The starting design is a 92-residue helical minibinder directed at endoribonuclease YbeY from Betaproteobacteria.

Target sequence: MSSNSKLLIDIQTASPAIEAALKKIASSALIKKWIKAATPLSGLLTLRFVNSTEGKKLNAAFRKKHYATNVLTFPYEHSKSALSADIIFCLPVIRKEAKEQGKTVKAHLAHLIVHGCLHAQGFDHEHEKETKKMEKLEVALLKKLGFTDPYLTTQ

Starting design: ETLRERIRNGAEYMLRYLREARAGGATPEEIRMGRMMAYLLYEMVRDEIRSSDLSEAEKREELRKLRAMYDVGVKNLEALFDFADRVREAFQ

The two are predicted to dock like this:
Amino acid sequence: MSSNSKLLIDIQTASPAIEAALKKIASSALIKKWIKAATPLSGLLTLRFVNSTEGKKLNAAFRKKHYATNVLTFPYEHSKSALSADIIFCLPVIRKEAKEQGKTVKAHLAHLIVHGCLHAQGFDHEHEKETKKMEKLEVALLKKLGFTDPYLTTQ
Amino acid sequence: ETLRERIRNGAEYMLRYLREARAGGATPEEIRMGRMMAYLLYEMVRDEIRSSDLSEAEKREELRKLRAMYDVGVKNLEALFDFADRVREAFQ
């Protein structure tokens, strides 16, 4: 079913400290595996891992938010032939959320990478119907990758 | 602050950023930041059109024009300038 996909993946980090923290969570090879599972298209995805400062600047300047968010997705290309997007991950926020939710950082990161990849492809969660469709796909992809449903409540 | 004010301010911020980047030689990282700002600006203008009093036919045409301008605008530094400047002029 999958097309003949040639997806180029560029993983960037904002500093050596972020790079070291990311490597403790997942190898580049593992991250690329997650991205490819979620992204059956050809194109270029750039995943950039940053501290809180970078995300706060964009949020303050354009979205009137004075705090960092966990992931920001910038889809550039809507042509049929290729995907082009930047996805920005704020690693400190992701670690904090994992702790607050009782998840491993690896599981939370895998979920947010899958989430960001779906957004890059045009999936939307502005409406309840679209949100449920996107969440169902996220769960299916994460299960295939060996992760539990991130939306389950504590039993 | 209204969405129109945010669009105007965002366009001005983007233009200042791009002027500084060009003066310093416009690194690949700065060009990437410019593209990210262009998308955010596009997103705000799209939302303004969607929430406007225009007819559905007029909204479709304005969104088509916006998308075409954005698609050109993310191609290179000069295109980024032109995109930001056109948005600033439209929302002055």

All structures and outcomes here are computed, and none has been confirmed by experiment.

The binder's second helix supplies most of the interface. Its Met33, Met36, Met37, Leu40 and Met44 cover a hydrophobic patch formed by target Leu58, Phe62, Phe74 and Ile88, while its Tyr39 rests on target Phe74 and Pro75. The first helix lies by target Ala61, Phe62 and Lys64, and the third reaches target Tyr76. Below, residues belong to the binder unless marked as the target's.

## Step 1: positions 35, 37 and 41

With phenylalanine in place of Arg35, isoleucine in place of Met37 and aspartate in place of Leu41, predicted binding is greatly reduced. Arg35 originally lies against target Tyr76 and Met37 against target Phe62, which Leu41 grazes. The variant cannot be placed reliably, but a charge beside the hydrophobic patch is plausibly costly.

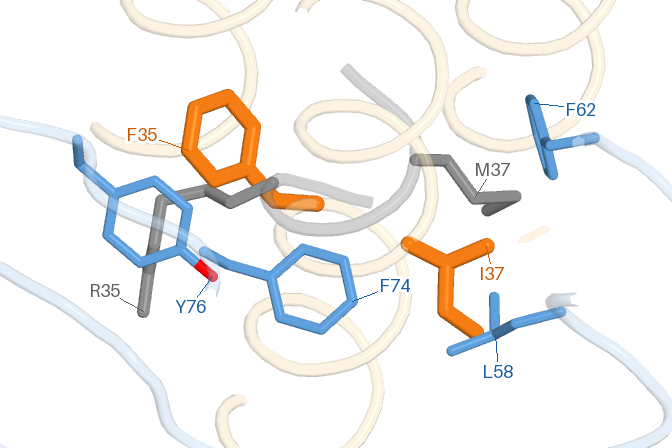
Isoleucine in place of Met37 and phenylalanine in place of Arg35, overlaid on the earlier pose near target Phe62 and Tyr76, with old side chains gray, new ones orange and target residues blue. Dashes in these pictures mark polar contacts in a single prediction; only those that persist from model to model count as bonds in the text.

## Step 2: positions 36, 40 and 67

Valine in place of Met36, isoleucine in place of Leu40 and tyrosine in place of Arg67 make the design rank worse. Its pose is uncertain. The two β-branched replacements may fit poorly around target Phe74, and the hydrogen bond from Arg67 to the backbone of target Tyr76 may be missed.

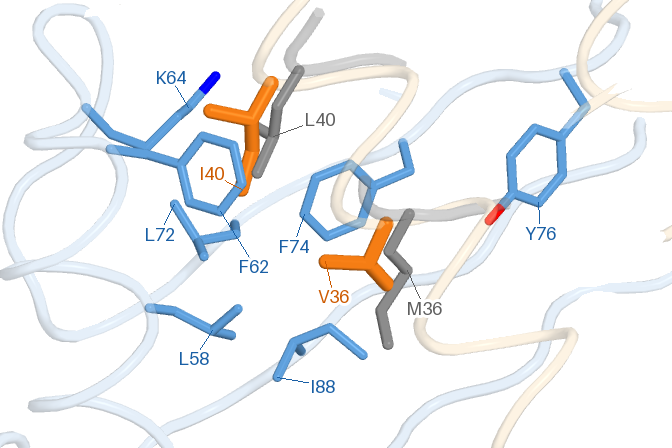
Isoleucine in place of Leu40 and valine in place of Met36, near target Leu58, Phe62, Phe74 and Ile88.

## Step 3: positions 6 and 37

A variant with glutamine in place of Arg6 and isoleucine in place of Met37 is predicted to bind more weakly. The original residues touch target Lys64 and Phe62, respectively. Shorter side chains might fall short of them, though there is no dependable pose to check.

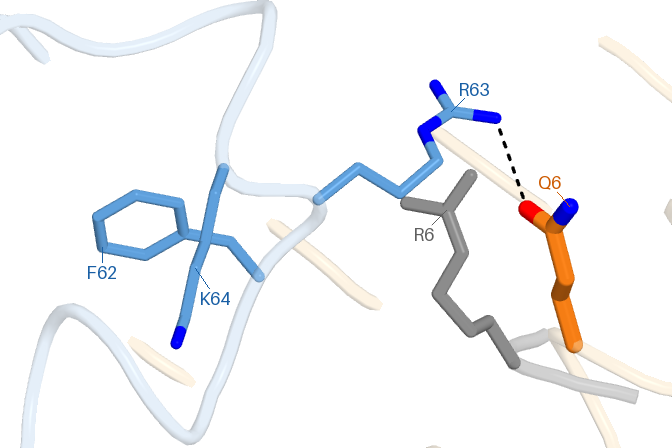
Glutamine in place of Arg6, near target Phe62, Arg63 and Lys64.

## Step 4: positions 32, 39 and 67

Leucine in place of Arg32, valine in place of Tyr39 and histidine in place of Arg67 are predicted to diminish binding sharply. The old side chains meet target Asp86 and the strand from target Phe74 to Tyr76. The new contacts are unresolved, but valine probably cannot cover the surface that the tyrosine ring does.

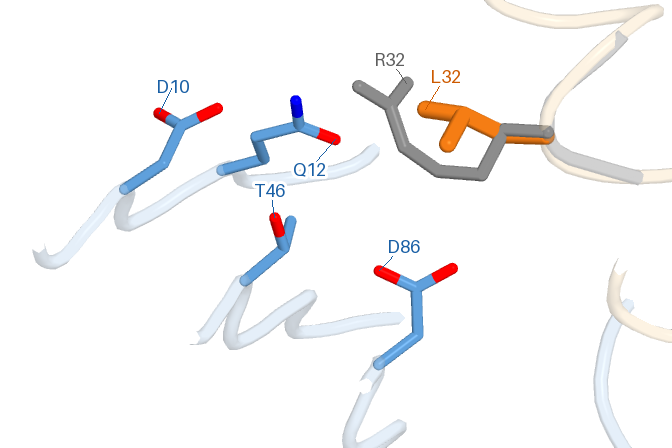
Leucine in place of Arg32, overlaid on the earlier pose near target Gln12, Thr46 and Asp86.

## Step 5: positions 1 and 39

With tyrosine in place of Glu1 and glutamine in place of Tyr39, the modelled interaction gets much weaker. The mutations remove the charge that pairs with target Lys64 and the ring that sits on target Phe74 and Pro75. No trustworthy arrangement emerges, and either loss could contribute.

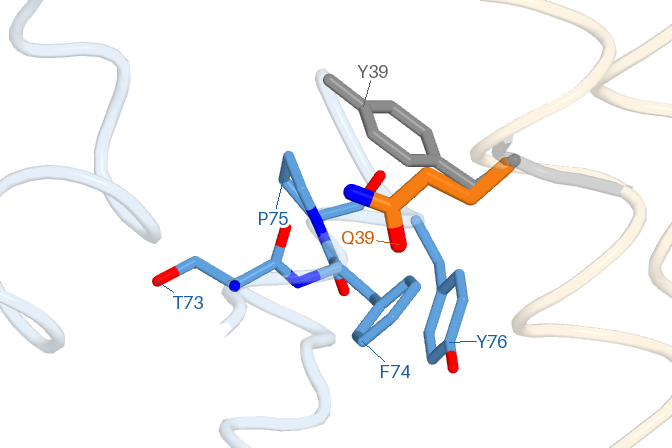
Glutamine in place of Tyr39, overlaid on the earlier pose near target Phe74 and Pro75.

## Step 6: positions 32 and 44

Leucine in place of Arg32 and phenylalanine in place of Met44 leave predicted binding essentially unchanged. Leu32 keeps contact with target Asp86 and adds target Arg48, whereas Phe44 only skims target Phe62, which methionine packed against. Tyr39 also gains target Tyr76. Gains and losses may cancel, and the start remains the working design.

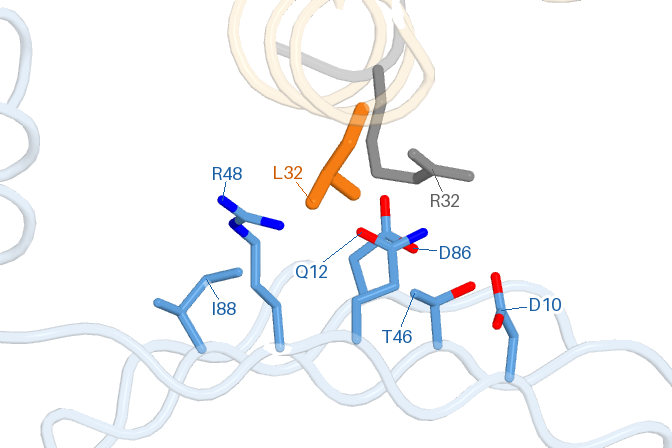
Leucine in place of Arg32, near target Arg48 and Asp86.

## Step 7: positions 35 and 71

With lysine in place of both Arg35 and Asp71, the binder is predicted to bind far more tightly, and this becomes the working design. Lys35 preserves packing on target Tyr76. On the third helix, Lys71 just reaches target Glu77, where aspartate had no steady partner, so the charge reversal may suit this acidic neighbour. Nearby, Tyr70 gains a hydrogen bond to the backbone of target Pro75, and Val74 meets target Tyr76.

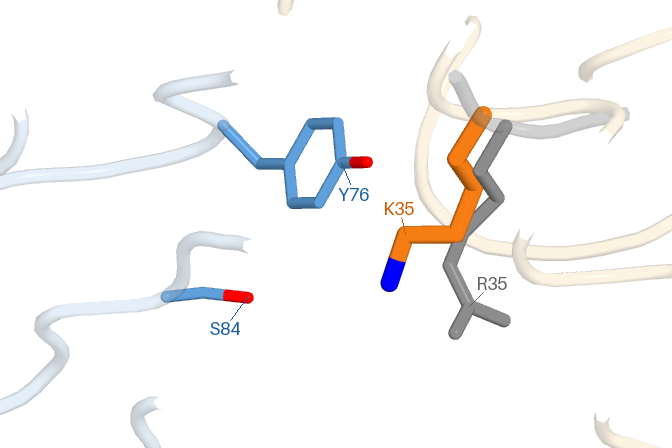
Lysine in place of Arg35, near target Tyr76 and Ser84.

## Step 8: positions 35, 39 and 40

A design with tyrosine in place of Lys35 and isoleucine in place of both Tyr39 and Leu40 ranks far worse. The replaced residues span target Leu58, Phe62, Arg63 and Phe74 through Tyr76. Reshaping so much of the central helix probably spoils its fit, although the variant's placement is unreliable.

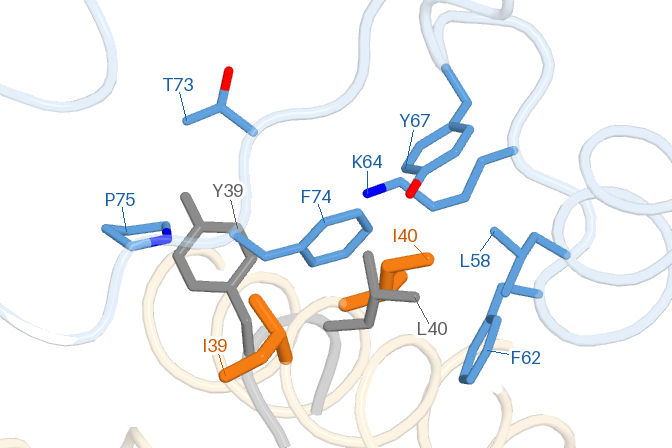
Isoleucine in place of both Leu40 and Tyr39, near target Leu58, Phe62, Phe74 and Pro75.

## Step 9: positions 35 and 71

Histidine in place of Lys35 and isoleucine in place of Lys71 greatly reduce predicted binding. His35 hardly reaches target Tyr76, and Ile71 has no lasting contact. Tyr70 loses its backbone hydrogen bond, and Arg32 and Leu40 lose some packing. New contacts, including a salt bridge from Arg67 to target Glu77, apparently do not compensate.

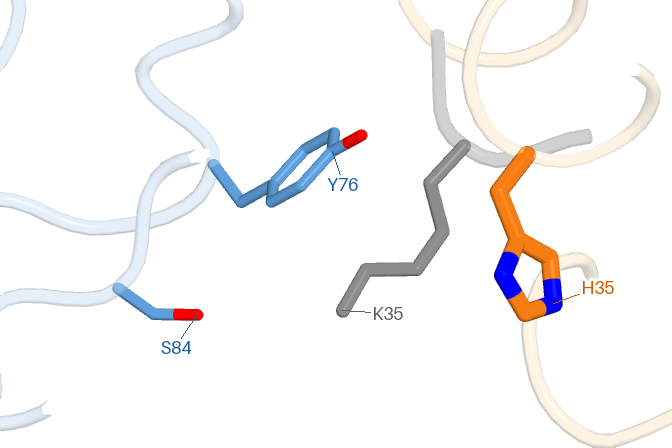
Histidine in place of Lys35, near target Tyr76 and Ser84.

## Step 10: positions 13 and 36

Methionine in place of Tyr13 and histidine in place of Met36 are predicted to boost binding, and both are carried forward. On the first helix, Met13 keeps the contacts with target Ala61 and Phe62. His36 still packs against target Phe74 and Ile88 and hydrogen-bonds to target Tyr76 and Asp86, where methionine had a backbone hydrogen bond to that tyrosine. The added polar contact may help, but its effect cannot be separated from that of Met13. Asp47 also comes near the like charge of target Glu126.

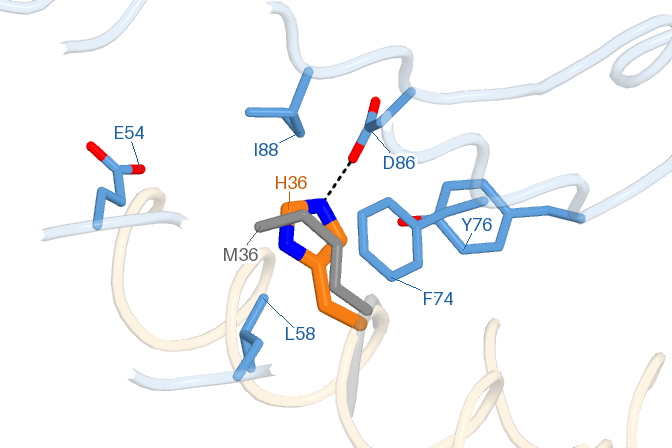
Histidine in place of Met36, near target Phe74, Tyr76, Asp86 and Ile88.

## Step 11: positions 6, 10 and 36

With glutamine in place of both Arg6 and Gly10, and isoleucine in place of His36, the modelled interaction becomes far weaker. In the working design, Arg6 hydrogen-bonds to the backbone of target Phe62, a residue that Gly10 lightly touches. Isoleucine cannot form histidine's side-chain hydrogen bonds, and Gln10 may crowd the interface, but without a credible pose these explanations are tentative.

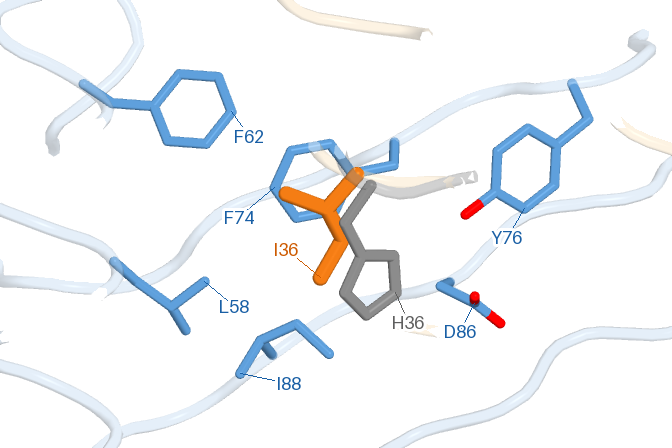
Isoleucine in place of His36, near target Phe74, Tyr76, Asp86 and Ile88.

## Step 12: positions 36, 44 and 70

Methionine in place of His36, leucine in place of Met44 and phenylalanine in place of Tyr70 improve predicted binding, and all enter the working design. Met36 gives up histidine's hydrogen bonds but adds target Leu58 to its packing. Leu44 stays on target Phe62, and Phe70 stays on target Tyr76 without the bond to target Pro75. Glu1 loses its salt bridge, while Asp47 no longer sits close to target Glu126. Better hydrophobic fit and less repulsion may outweigh the lost polar contacts.

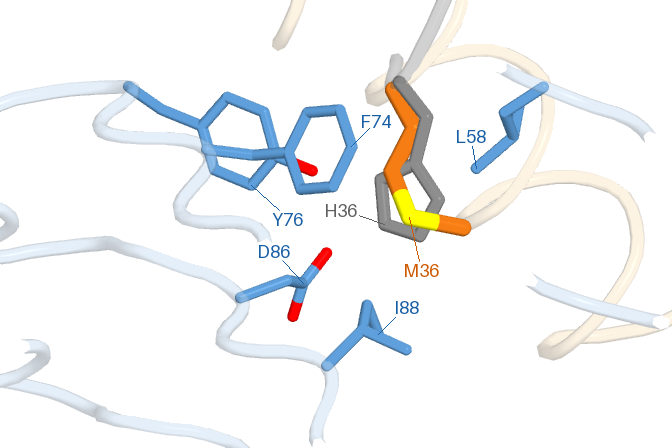
Methionine in place of His36, near target Leu58, Phe74 and Ile88.

## Step 13: positions 10 and 39

With tyrosine in place of Gly10 and tryptophan in place of Tyr39, the design ranks much worse. Both positions keep their contacts, but Arg6 loses its hydrogen bond, Met13 leaves target Ala61, and Met36 shifts from target Leu58 to target Phe62. The added bulk may disturb how neighbouring residues sit.

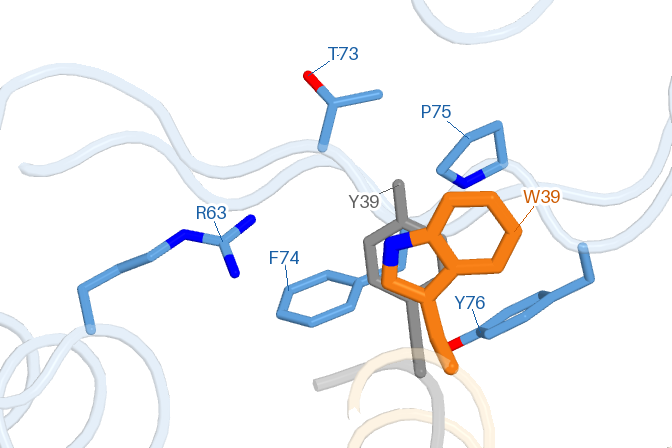
Tryptophan in place of Tyr39, near target Phe74 and Pro75.

## Step 14: positions 40 and 71

Methionine in place of Leu40 and aspartate in place of Lys71 are predicted to diminish binding. Met40 touches the same residues as leucine, though Met36 loses target Leu58. Lys71 forms a salt bridge with target Glu77 in the working design, whereas Asp71 merely brushes target Tyr76. Losing that charge pair is a likely cost.

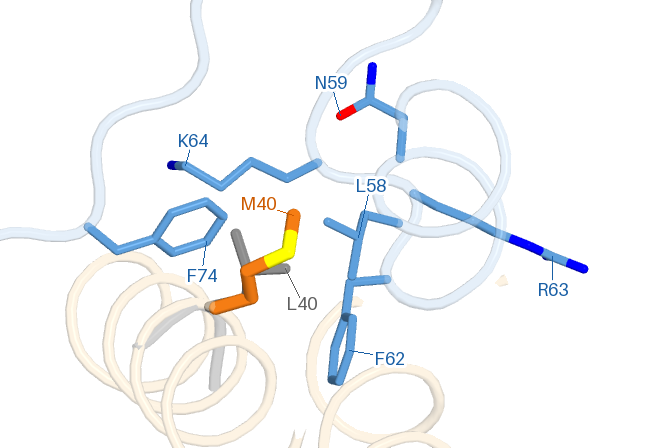
Methionine in place of Leu40, near target Leu58, Phe62 and Phe74.

## Step 15: positions 33 and 36

Carrying isoleucine in place of Met33 and lysine in place of Met36, the binder is predicted to bind more weakly. Ile33 loses contact with target Leu58. Lys36 retains methionine's packing and adds a salt bridge to target Asp86, which may not repay the lost contact or the cost of placing a charge among hydrophobic residues.

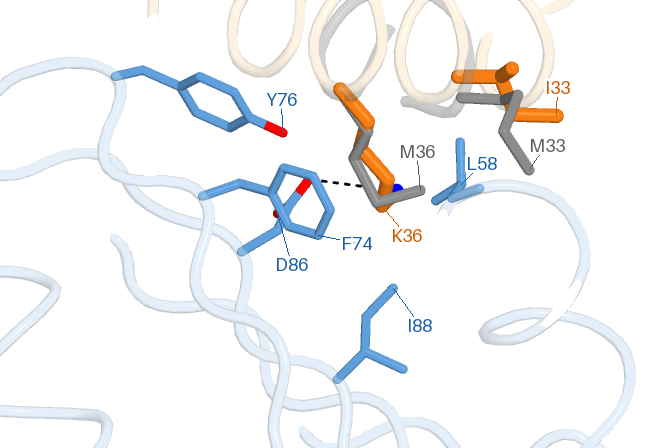
Lysine in place of Met36 and isoleucine in place of Met33, near target Leu58, Phe74 and Asp86.

## Step 16: positions 36 and 71

With tryptophan in place of Met36 and histidine in place of Lys71, predicted binding is reduced. Trp36 adds packing on target Arg48 and hydrogen bonds to target Tyr76 and Asp86, and Arg46 pairs with target Glu126. However, Arg32 loses target Asp86, and His71 offers target Glu77 a hydrogen bond instead of a salt bridge. These losses may outweigh the additions.

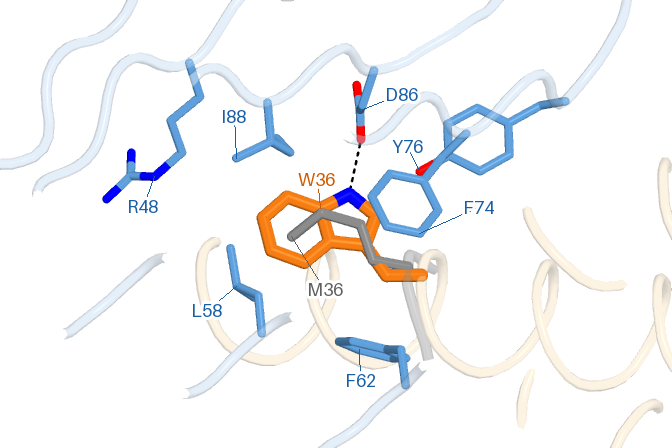
Tryptophan in place of Met36, near target Arg48, Phe74, Tyr76 and Asp86.

## The resulting design

The best design is that of step 12, which ranks far better than the start. It differs from the start by Met13, Lys35, Leu44, Phe70 and Lys71.

Final design: ETLRERIRNGAEMMLRYLREARAGGATPEEIRMGKMMAYLLYELVRDEIRSSDLSEAEKREELRKLRAMFKVGVKNLEALFDFADRVREAFQ

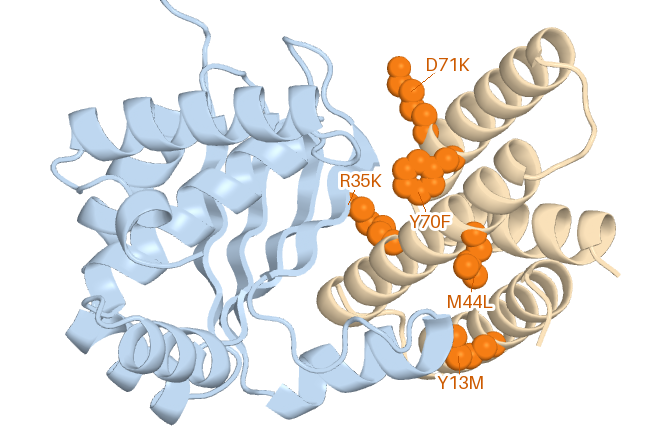
The whole final complex, with the target pale blue, the binder pale orange and side chains that differ from the start as orange spheres.

## What the predictions favor

Every step combines mutations, so preferences at single positions are inferences. The predictions favor a hydrophobic face over target Leu58, Phe62, Phe74 and Ile88, with flexible methionines at binder positions 13, 33, 36 and 37 and leucines at 40 and 44. Histidine is also accommodated at 36. Along the target's strand, they favor Tyr39 on target Phe74 and Pro75, with Lys35, Phe70 and Val74 around target Tyr76.

At the rim they favor complementary charge, most clearly Lys71 opposite target Glu77. The final model also pairs Glu29, Arg32 and Arg50 with target Arg48, Asp86 and Glu126, respectively, and Arg6 with the backbone of target Phe62.

The predictions disfavor variants that replace Tyr39, enlarge Gly10, remove the positive charge at 71, put β-branched residues at 33, 36, 37 or 40, or bring charged side chains to the hydrophobic patch at 36 or 41.